Target: Response regulatory domain-containing protein, from unclassified Candidatus Omnitrophota: MNTEHVVHHRKKRILAVDDDGLVRRSLEILLREAGYDPTVASNGQEALGFLVQRHFDLLITDIRMPGMDGLQVIQAVRQYCHEMKKQPIPEIVLTAYNDEQVRQSAIRLGVREFLLKPFKVDEFLKVLDRNLSR
Starting nanobody, numbered sequentially along the chain: QVQLQESGGGLVQAGGSLRLSCAASGRTSSIVATGWFRQAPGTEREFVAAILRKSGSTYYADSVKGRFTISIDKAKNTVYLQMNSLKPEDTAVYYCAANTPDEDGTYSVYWGQGTQVTVSS

Every structure and contact here comes from a model, and every binding effect is a score computed on such models, not a laboratory measurement.

Round 1: S57T

In CDR2, the binder's Ser57 becomes Thr57, which is slightly larger and still polar. Does predicted binding change?

Result: The calculation sees practically no difference, so the running best stays as it is. Ser57 only grazes the target's Gln79, and Thr57 has no lasting contact at all. The backbone hydrogen bond from the binder's Lys54 to target Glu83 also disappears from the model. Swapping one small polar side chain for another at the rim probably leaves little to win or lose.

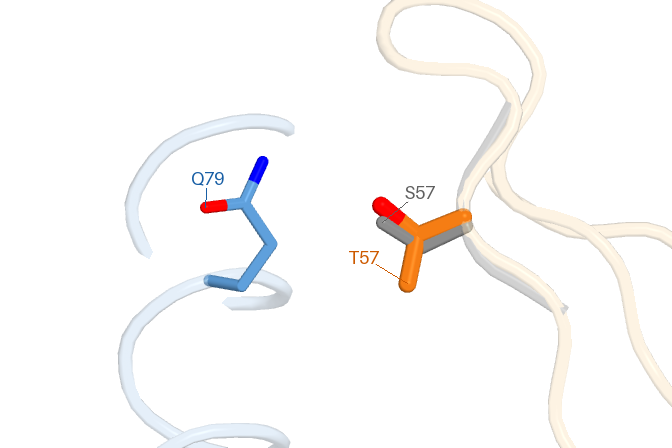
Close-up of S57T, with the old side chain in gray, the new one in orange and the target's Gln79 in blue. In every panel, a dashed line is a polar contact in that particular model; only those that persist from model to model count as bonds in the text.

Round 2: N99D + P101L + Y107G

Three CDR3 residues change at once: Asn99 gains a negative charge, Pro101 becomes a greasy leucine, and Tyr107 shrinks to glycine. Where does the trio rank?

Result: It ranks far lower, and the running best is kept. The model finds no binding arrangement it can trust, so the new contacts cannot be read. Before the edits, Asn99's side chain hydrogen-bonds to target Tyr80 and the backbone of Val52, Pro101 touches Met84, and Tyr107 bonds to the backbone of Leu51, Arg54 and His55 while packing broadly. Gly107 has no side chain to replace those contacts, which may contribute, but the trio does not show which edit matters most.

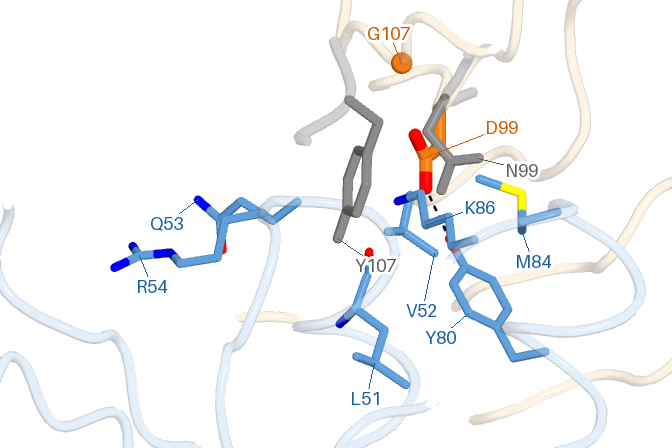
Close-up of N99D and Y107G, with target residues Leu51, Val52, Gln53, Arg54, Tyr80, Met84 and Lys86.

Round 3: N99D + T106D + S108F

Still in CDR3, two positions become acidic and Ser108 becomes a large aromatic. Is this a better predicted binder than the running best?

Result: Neither better nor worse, to any meaningful degree; the running best stands. Asp99 trades Asn99's hydrogen bonds for a salt bridge with target Lys86. Asp106 forms another with Arg13, and its side chain bonds to the backbone of His55, which Thr106 merely packed against. Phe108 brushes Val52, where Ser108 had no steady contact. The whole binder shifts, so Phe47 gains Val52 and Gln53 while Phe37 loses Gly49 and Val52. The new charge pairs are probably offset by such losses.

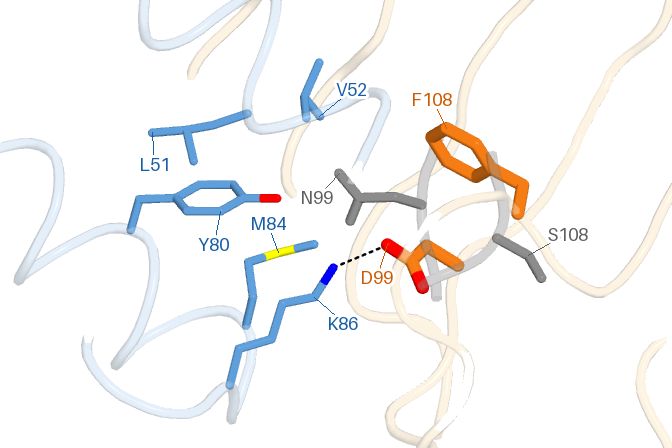
Close-up of N99D and S108F, with target residues Leu51, Val52, Tyr80, Met84 and Lys86.

Round 4: L52F + T106V + Y107H

Leu52 in CDR2 becomes aromatic, while in CDR3 Thr106 turns greasy and Tyr107 becomes histidine. Does predicted affinity rise or fall?

Result: It holds about level, and the running best carries on unchanged. Phe52 keeps target Tyr80 but loses Gln79 and Glu83. Val106 has no steady contact. His107 still packs on Arg54 and His55 and bonds to Tyr80 and the backbone of His55, a smaller set than Tyr107 had. Asp62 gains a hydrogen bond to Asn43. Histidine, being polar and aromatic, plausibly keeps part of tyrosine's role.

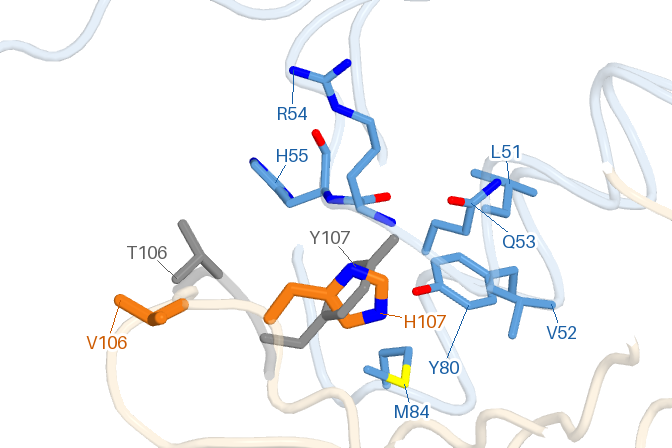
Close-up of T106V and Y107H, with target residues Leu51, Val52, Gln53, Arg54, His55, Tyr80 and Met84.

Round 5: S108F

Here the CDR3 change from Ser108 to Phe108 is made alone. Is it expected to help or hurt?

Result: It is expected to hurt badly, and the running best remains. Ser108 had no steady target contact to lose, and the model offers no trustworthy arrangement for Phe108, so contacts do not explain the drop. Size is one possible reason: the large ring may need the shifted placement seen when its neighbors changed too.

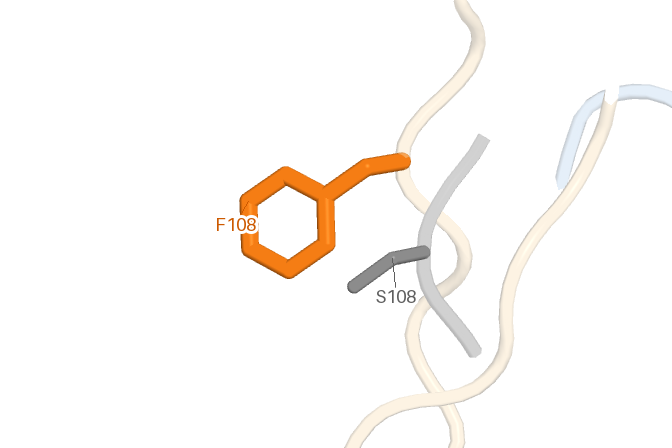
Close-up of S108F, with no target residue near enough to be drawn.

Round 6: A33P + N99A + Y107L

Ala33 in CDR1 becomes proline, and two polar CDR3 residues, Asn99 and Tyr107, become greasy. How does the calculation judge the set?

Result: It is strongly disfavored by the calculation, so none of the edits is kept. No reliable arrangement emerges. Ala33 had packed on target Tyr80, while Asn99 and Tyr107 supplied side-chain hydrogen bonds, several of them to the target's backbone. Neither alanine nor leucine can form such bonds with its side chain, a likely part of the cost, though the edits cannot be separated.

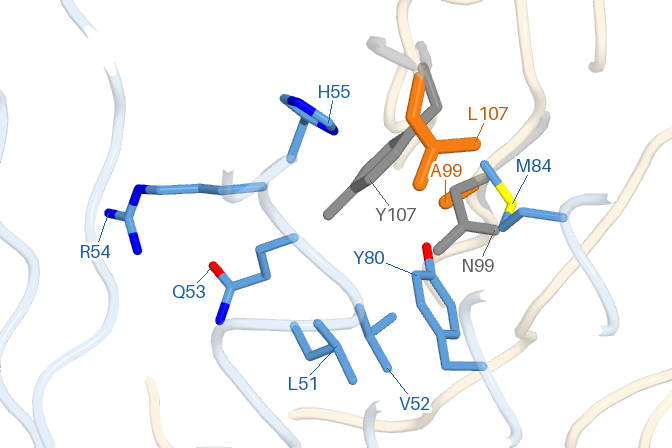
Close-up of N99A and Y107L laid onto the earlier design's pose, with target residues Leu51, Val52, Gln53, Arg54, His55, Tyr80 and Met84.

Round 7: S55P + P101G + G105F

Proline replaces Ser55 in CDR2, while in CDR3 Pro101 is cut to glycine and Gly105 grows into phenylalanine. Does this rank higher or lower?

Result: Much lower; the running best is untouched. The model again cannot settle on a placement. Ser55 had bonded to target Glu83 through both backbone and side chain, Pro101 had packed on Met84, and Gly105's backbone had bonded to Lys86. Proline has no hydroxyl with which to replace serine's side-chain bond, which may be one factor among three.

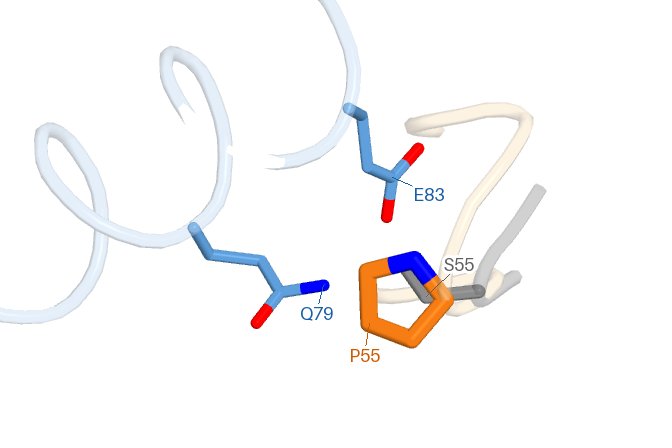
Close-up of S55P laid onto the earlier design's pose, with target residues Gln79 and Glu83.

Round 8: V32G + A33L + Y107G

In CDR1, Val32 shrinks to glycine and Ala33 grows to leucine; in CDR3, Tyr107 becomes glycine. What happens to predicted affinity?

Result: Predicted affinity rises, and all three edits carry forward in a new running best. Leu33 packs on target Leu51, Val52 and Tyr80, where Ala33 reached only Tyr80. Gly32 merely grazes Met84, and Gly107 gives up all of Tyr107's steady contacts. Asn99 adds a side-chain bond to the backbone of Leu51 and packs on Val52. Leucine's larger greasy surface probably helps cover this patch, but the credit belongs to the set.

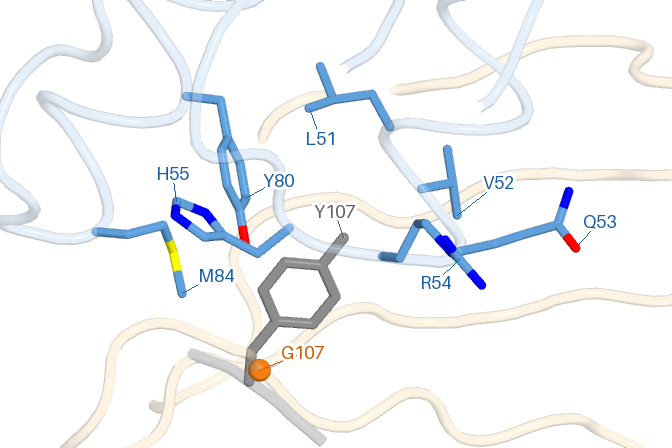
Close-up of Y107G, with target residues Leu51, Val52, Gln53, Arg54, His55, Tyr80 and Met84.

Round 9: L33M + L52I + N99Y

Two leucines, Leu33 in CDR1 and Leu52 in CDR2, become other greasy residues, and Asn99 in CDR3 becomes tyrosine. Is the result a better or poorer predicted binder?

Result: A far poorer one, so the running best stays. No dependable arrangement is found. Leu33 and Leu52 had both packed on target Tyr80, while Asn99 bonded to Tyr80 and to the backbone of Leu51 and Val52. Methionine and isoleucine resemble leucine, whereas tyrosine is much bulkier than asparagine; crowding at 99 is therefore a possible cause, not an isolated one.

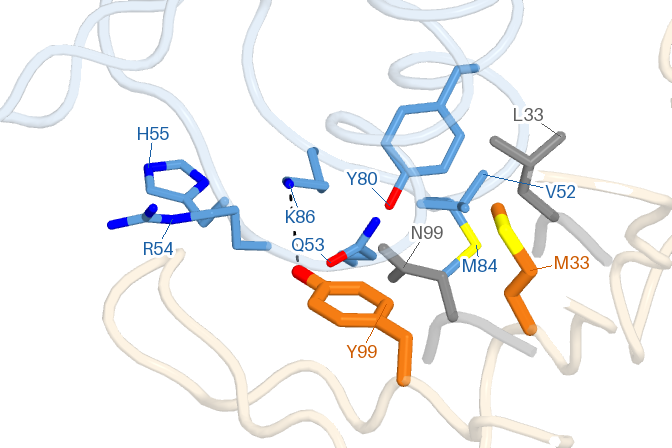
Close-up of L33M and N99Y, with target residues Val52, Gln53, Arg54, His55, Tyr80, Met84 and Lys86.

Round 10: N99L + E103N + T106D

Three CDR3 edits: Asn99 turns greasy, Glu103 loses its charge, and Thr106 gains one. Does the calculation favor them?

Result: They are heavily disfavored, and nothing is carried forward. The model gives no usable placement. Glu103 and Thr106 had no steady target contact, while Asn99 held the hydrogen bonds to Tyr80 and the backbone of Leu51 and Val52. Leucine's side chain cannot form these, which may explain part of the fall.

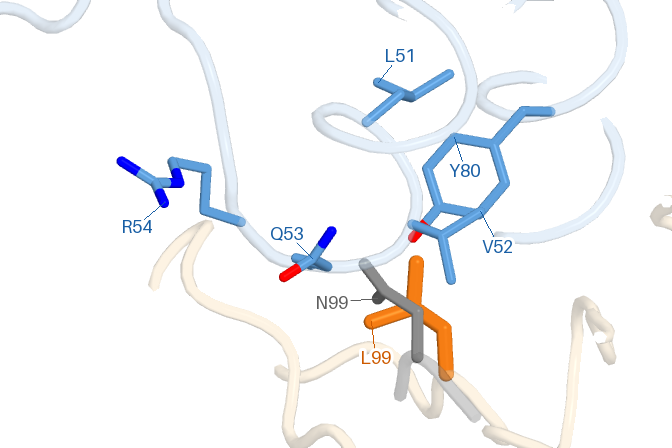
Close-up of N99L, with target residues Leu51, Val52, Gln53, Arg54 and Tyr80.

Round 11: P101L

Alone this time, Pro101 in CDR3 becomes leucine. Is that expected to help or hurt?

Result: It is expected to help, and Leu101 joins the running best. Pro101 packed only on target Met84; Leu101 also reaches His55 and Lys86. Nearby, Asn99's side chain gains a bond to the backbone of Arg54, and Ser108's backbone bonds to His55. Since this is a single edit, the predicted gain is its own, probably through leucine's longer greasy side chain.

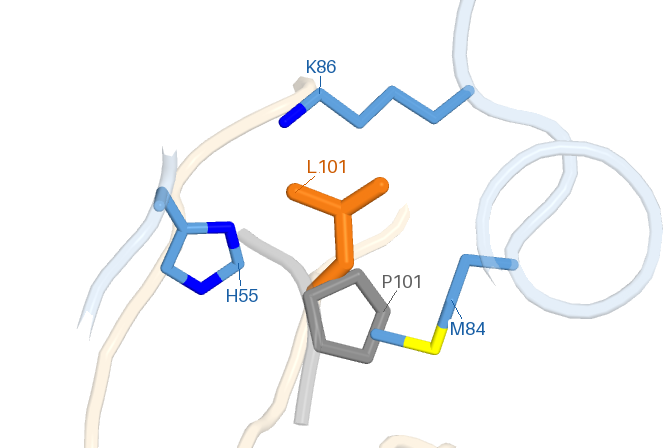
Close-up of P101L, with target residues His55, Met84 and Lys86.

Round 12: E103G

Glu103, also in CDR3, loses its charged side chain and becomes glycine. How does this compare with the running best?

Result: It ranks lower, by a clear but not drastic margin, and Glu103 stays. Neither residue has a steady target contact, so position 103 itself offers no explanation. The model does lose the bonds from Asn99 to the backbone of Arg54 and from Ser108's backbone to His55, which may reflect an indirect effect.

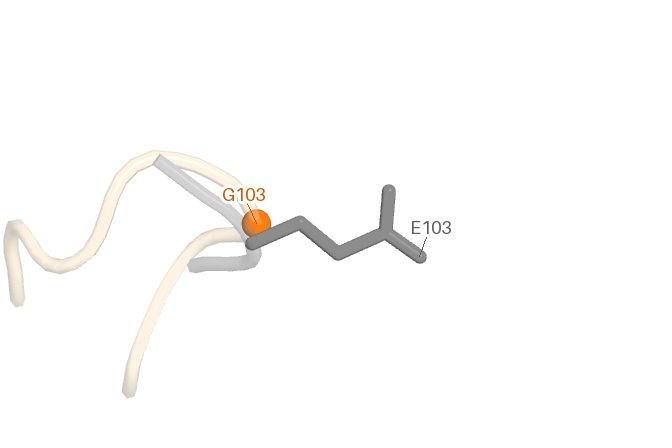
Close-up of E103G, with no target residue near enough to be drawn.

Round 13: L52E

In CDR2, greasy Leu52 becomes negatively charged Glu52. Does predicted affinity rise or fall?

Result: It falls steeply, and Leu52 is retained. Leu52 packs on target Gln79, Tyr80 and Glu83. Glu52 still touches Gln79 and Glu83 but loses Tyr80, and its charge sits close to Glu83's. Two negative charges repel, the likeliest reason for the drop.

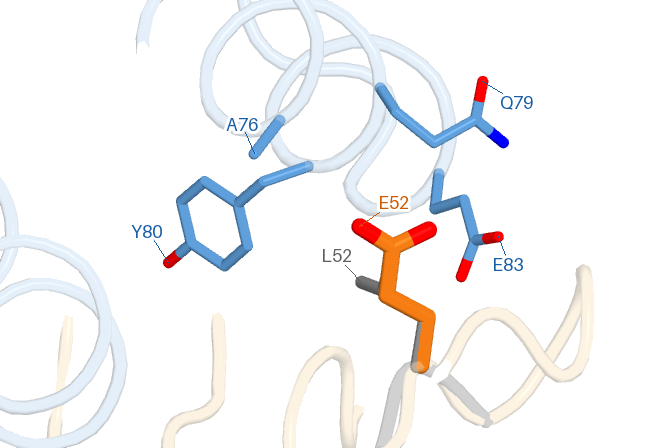
Close-up of L52E, with target residues Ala76, Gln79, Tyr80 and Glu83.

Round 14: Y59T + L101Y + S108N

Tyr59 in CDR2 shrinks to threonine, while in CDR3 Leu101 becomes tyrosine and Ser108 becomes asparagine. Where does this set land?

Result: Far below the running best, which is kept. Thr59 still packs on target Leu48 but loses Met68 and Ala76. Tyr101 touches Met84 and Lys85, giving up His55 and Lys86. Asn108 only skims His55, without the backbone bond. Asn99 also loses contacts with Arg54, His55 and Tyr80. Threonine's smaller surface probably costs some packing, but the blame is shared.

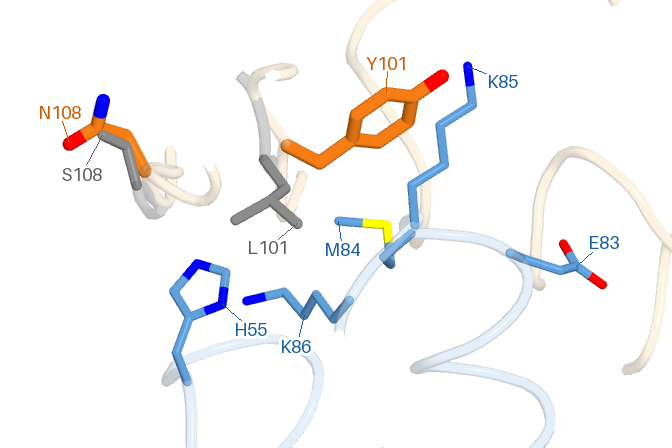
Close-up of L101Y and S108N, with target residues His55, Glu83, Met84, Lys85 and Lys86.

Round 15: L52Y

Leu52 in CDR2 becomes tyrosine, larger and aromatic with a polar end. Better or poorer predicted binder?

Result: Poorer, by a plain margin, so Leu52 remains. Tyr52 packs on the same target residues, Gln79, Tyr80 and Glu83, and Asp62 merely exchanges a side-chain bond to Gln45 for a backbone one. The contacts do not account for the loss; tyrosine's extra bulk may fit less well.

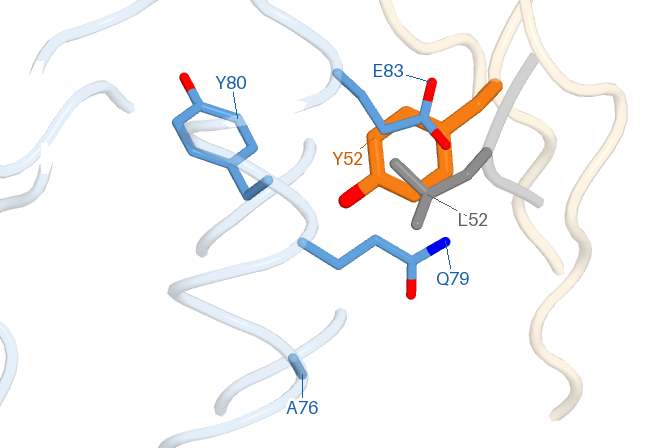
Close-up of L52Y, with target residues Ala76, Gln79, Tyr80 and Glu83.

Round 16: G32A + L52F + S108E

Gly32 in CDR1 gains a methyl group, Leu52 in CDR2 becomes phenylalanine, and Ser108 in CDR3 becomes acidic. Does the calculation favor the trio?

Result: No, it is disfavored, though not drastically, and the running best holds. Ala32 now packs on target Met84, and Phe52 keeps all three of Leu52's contacts. Glu108, however, only skims His55 where Ser108's backbone had bonded, Leu33 loses Tyr80, and Asn99 loses His55. Those losses may outweigh the small gain at 32, but no single edit can be blamed.

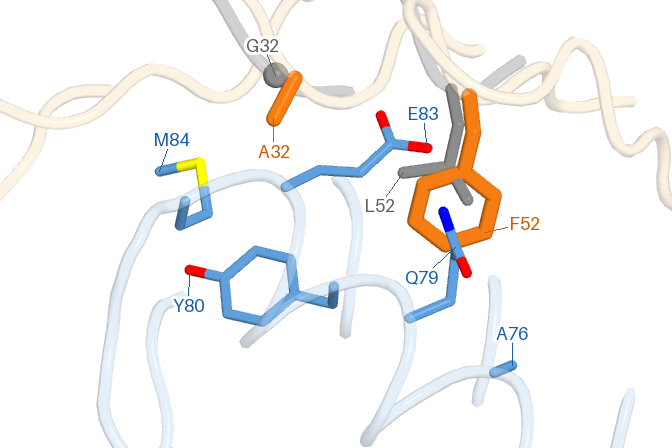
Close-up of G32A and L52F, with target residues Ala76, Gln79, Tyr80, Glu83 and Met84.

Round 17: S57T + T106D + S108F

Ser57 in CDR2 becomes threonine, and in CDR3 Thr106 turns acidic while Ser108 turns aromatic. How does the combination rank?

Result: It ranks higher, and all three edits enter the running best. Asp106 forms a salt bridge with target Arg13, and its side chain bonds to the backbone of His55; Thr106 had no steady contact. Phe108 packs on Gln53, and Thr57 just grazes Glu83. The binder shifts, moving Leu33 from Leu51 and Tyr80 onto Met84 and bringing Phe47 onto Val52 and Gln53. The attraction between Asp106 and Arg13 probably contributes, but the gain belongs to the combination.

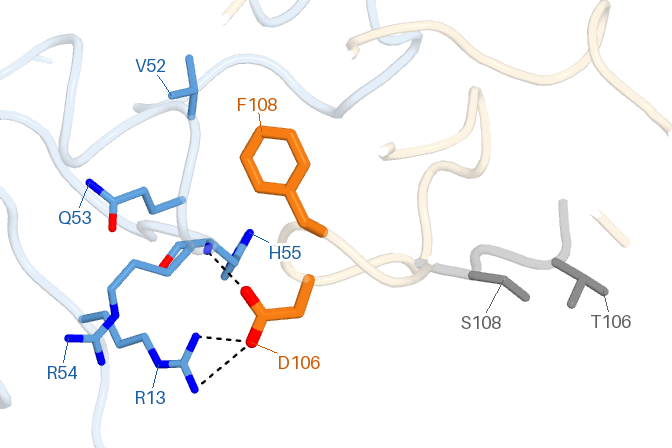
Close-up of T106D and S108F, the old binder laid onto the new pose, with target residues Arg13, Val52, Gln53, Arg54 and His55.

Round 18: G32Y + S55N + G107S

Gly32 in CDR1 becomes tyrosine, Ser55 in CDR2 becomes asparagine, and Gly107 in CDR3 becomes serine. Is this expected to help or hurt?

Result: It is expected to hurt severely, and the running best is unchanged. No credible arrangement appears. Gly32 had only grazed target Met84, and Gly107 had skimmed Val52, Gln53 and Arg54, while Ser55 held two kinds of hydrogen bond to Glu83. Tyrosine is far larger than glycine and may crowd the interface, though the three edits are not separated.

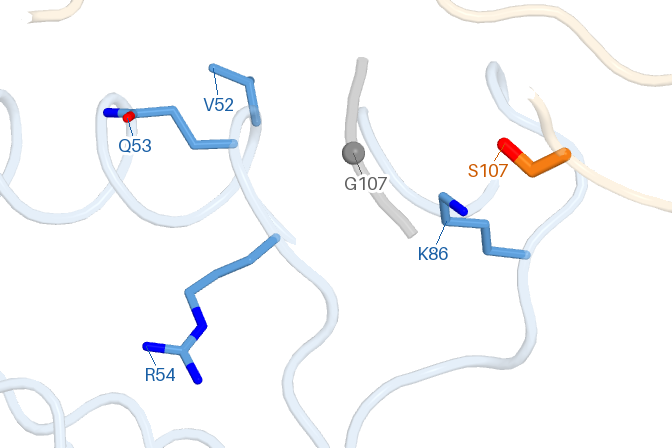
Close-up of G107S laid onto the earlier design's pose, with target residues Val52, Gln53, Arg54 and Lys86.

What this target wants from a binder

The overall best is the design from round 17, predicted to bind far better than the start: QVQLQESGGGLVQAGGSLRLSCAASGRTSSIGLTGWFRQAPGTEREFVAAILRKSGTTYYADSVKGRFTISIDKAKNTVYLQMNSLKPEDTAVYYCAANTLDEDGDGFVYWGQGTQVTVSS

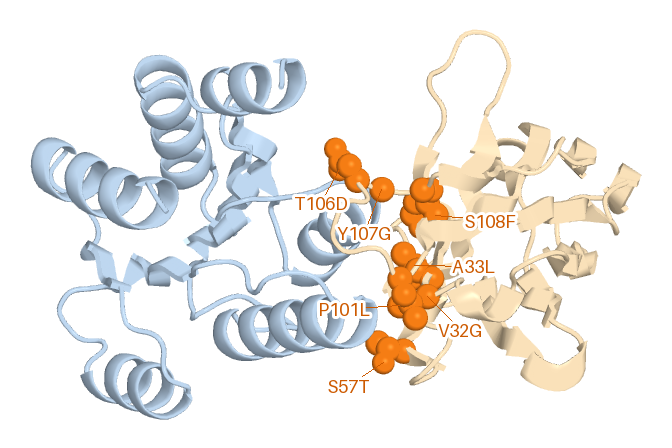
The whole final complex, target in pale blue and binder in pale orange, with side chains that differ from the start shown as orange spheres.

The predictions favor greasy side chains over the target's patch around Leu48, Val52, Tyr80 and Met84. The binder covers it with Leu33, Leu52, Leu101, Phe47 and Tyr59. Leucine at 101 has the clearest support, having won alone. At 52, leucine beats tyrosine and glutamate in single edits, while phenylalanine appears only in sets that break even or lose. Leu33 won in company.

Polar needs are specific. Ser55 bonds to Glu83, and both sets that replace it fail. Asn99 is best left alone: aspartate breaks even in one set, and every other replacement falls with its set. Asp106 suits basic Arg13, but it also appears in a failed set, so its value may depend on its neighbors. Phe108 does too: it fails alone, yet belongs to a winning set that includes Asp106.

The predictions disfavor placing an acid at 52, beside Glu83, and stripping Glu103 to glycine, even though it touches nothing. Large residues at 32 or 99 are suspect but not proven harmful. Position 107 stays unsettled, since glycine there appears in both a winning and a failing set.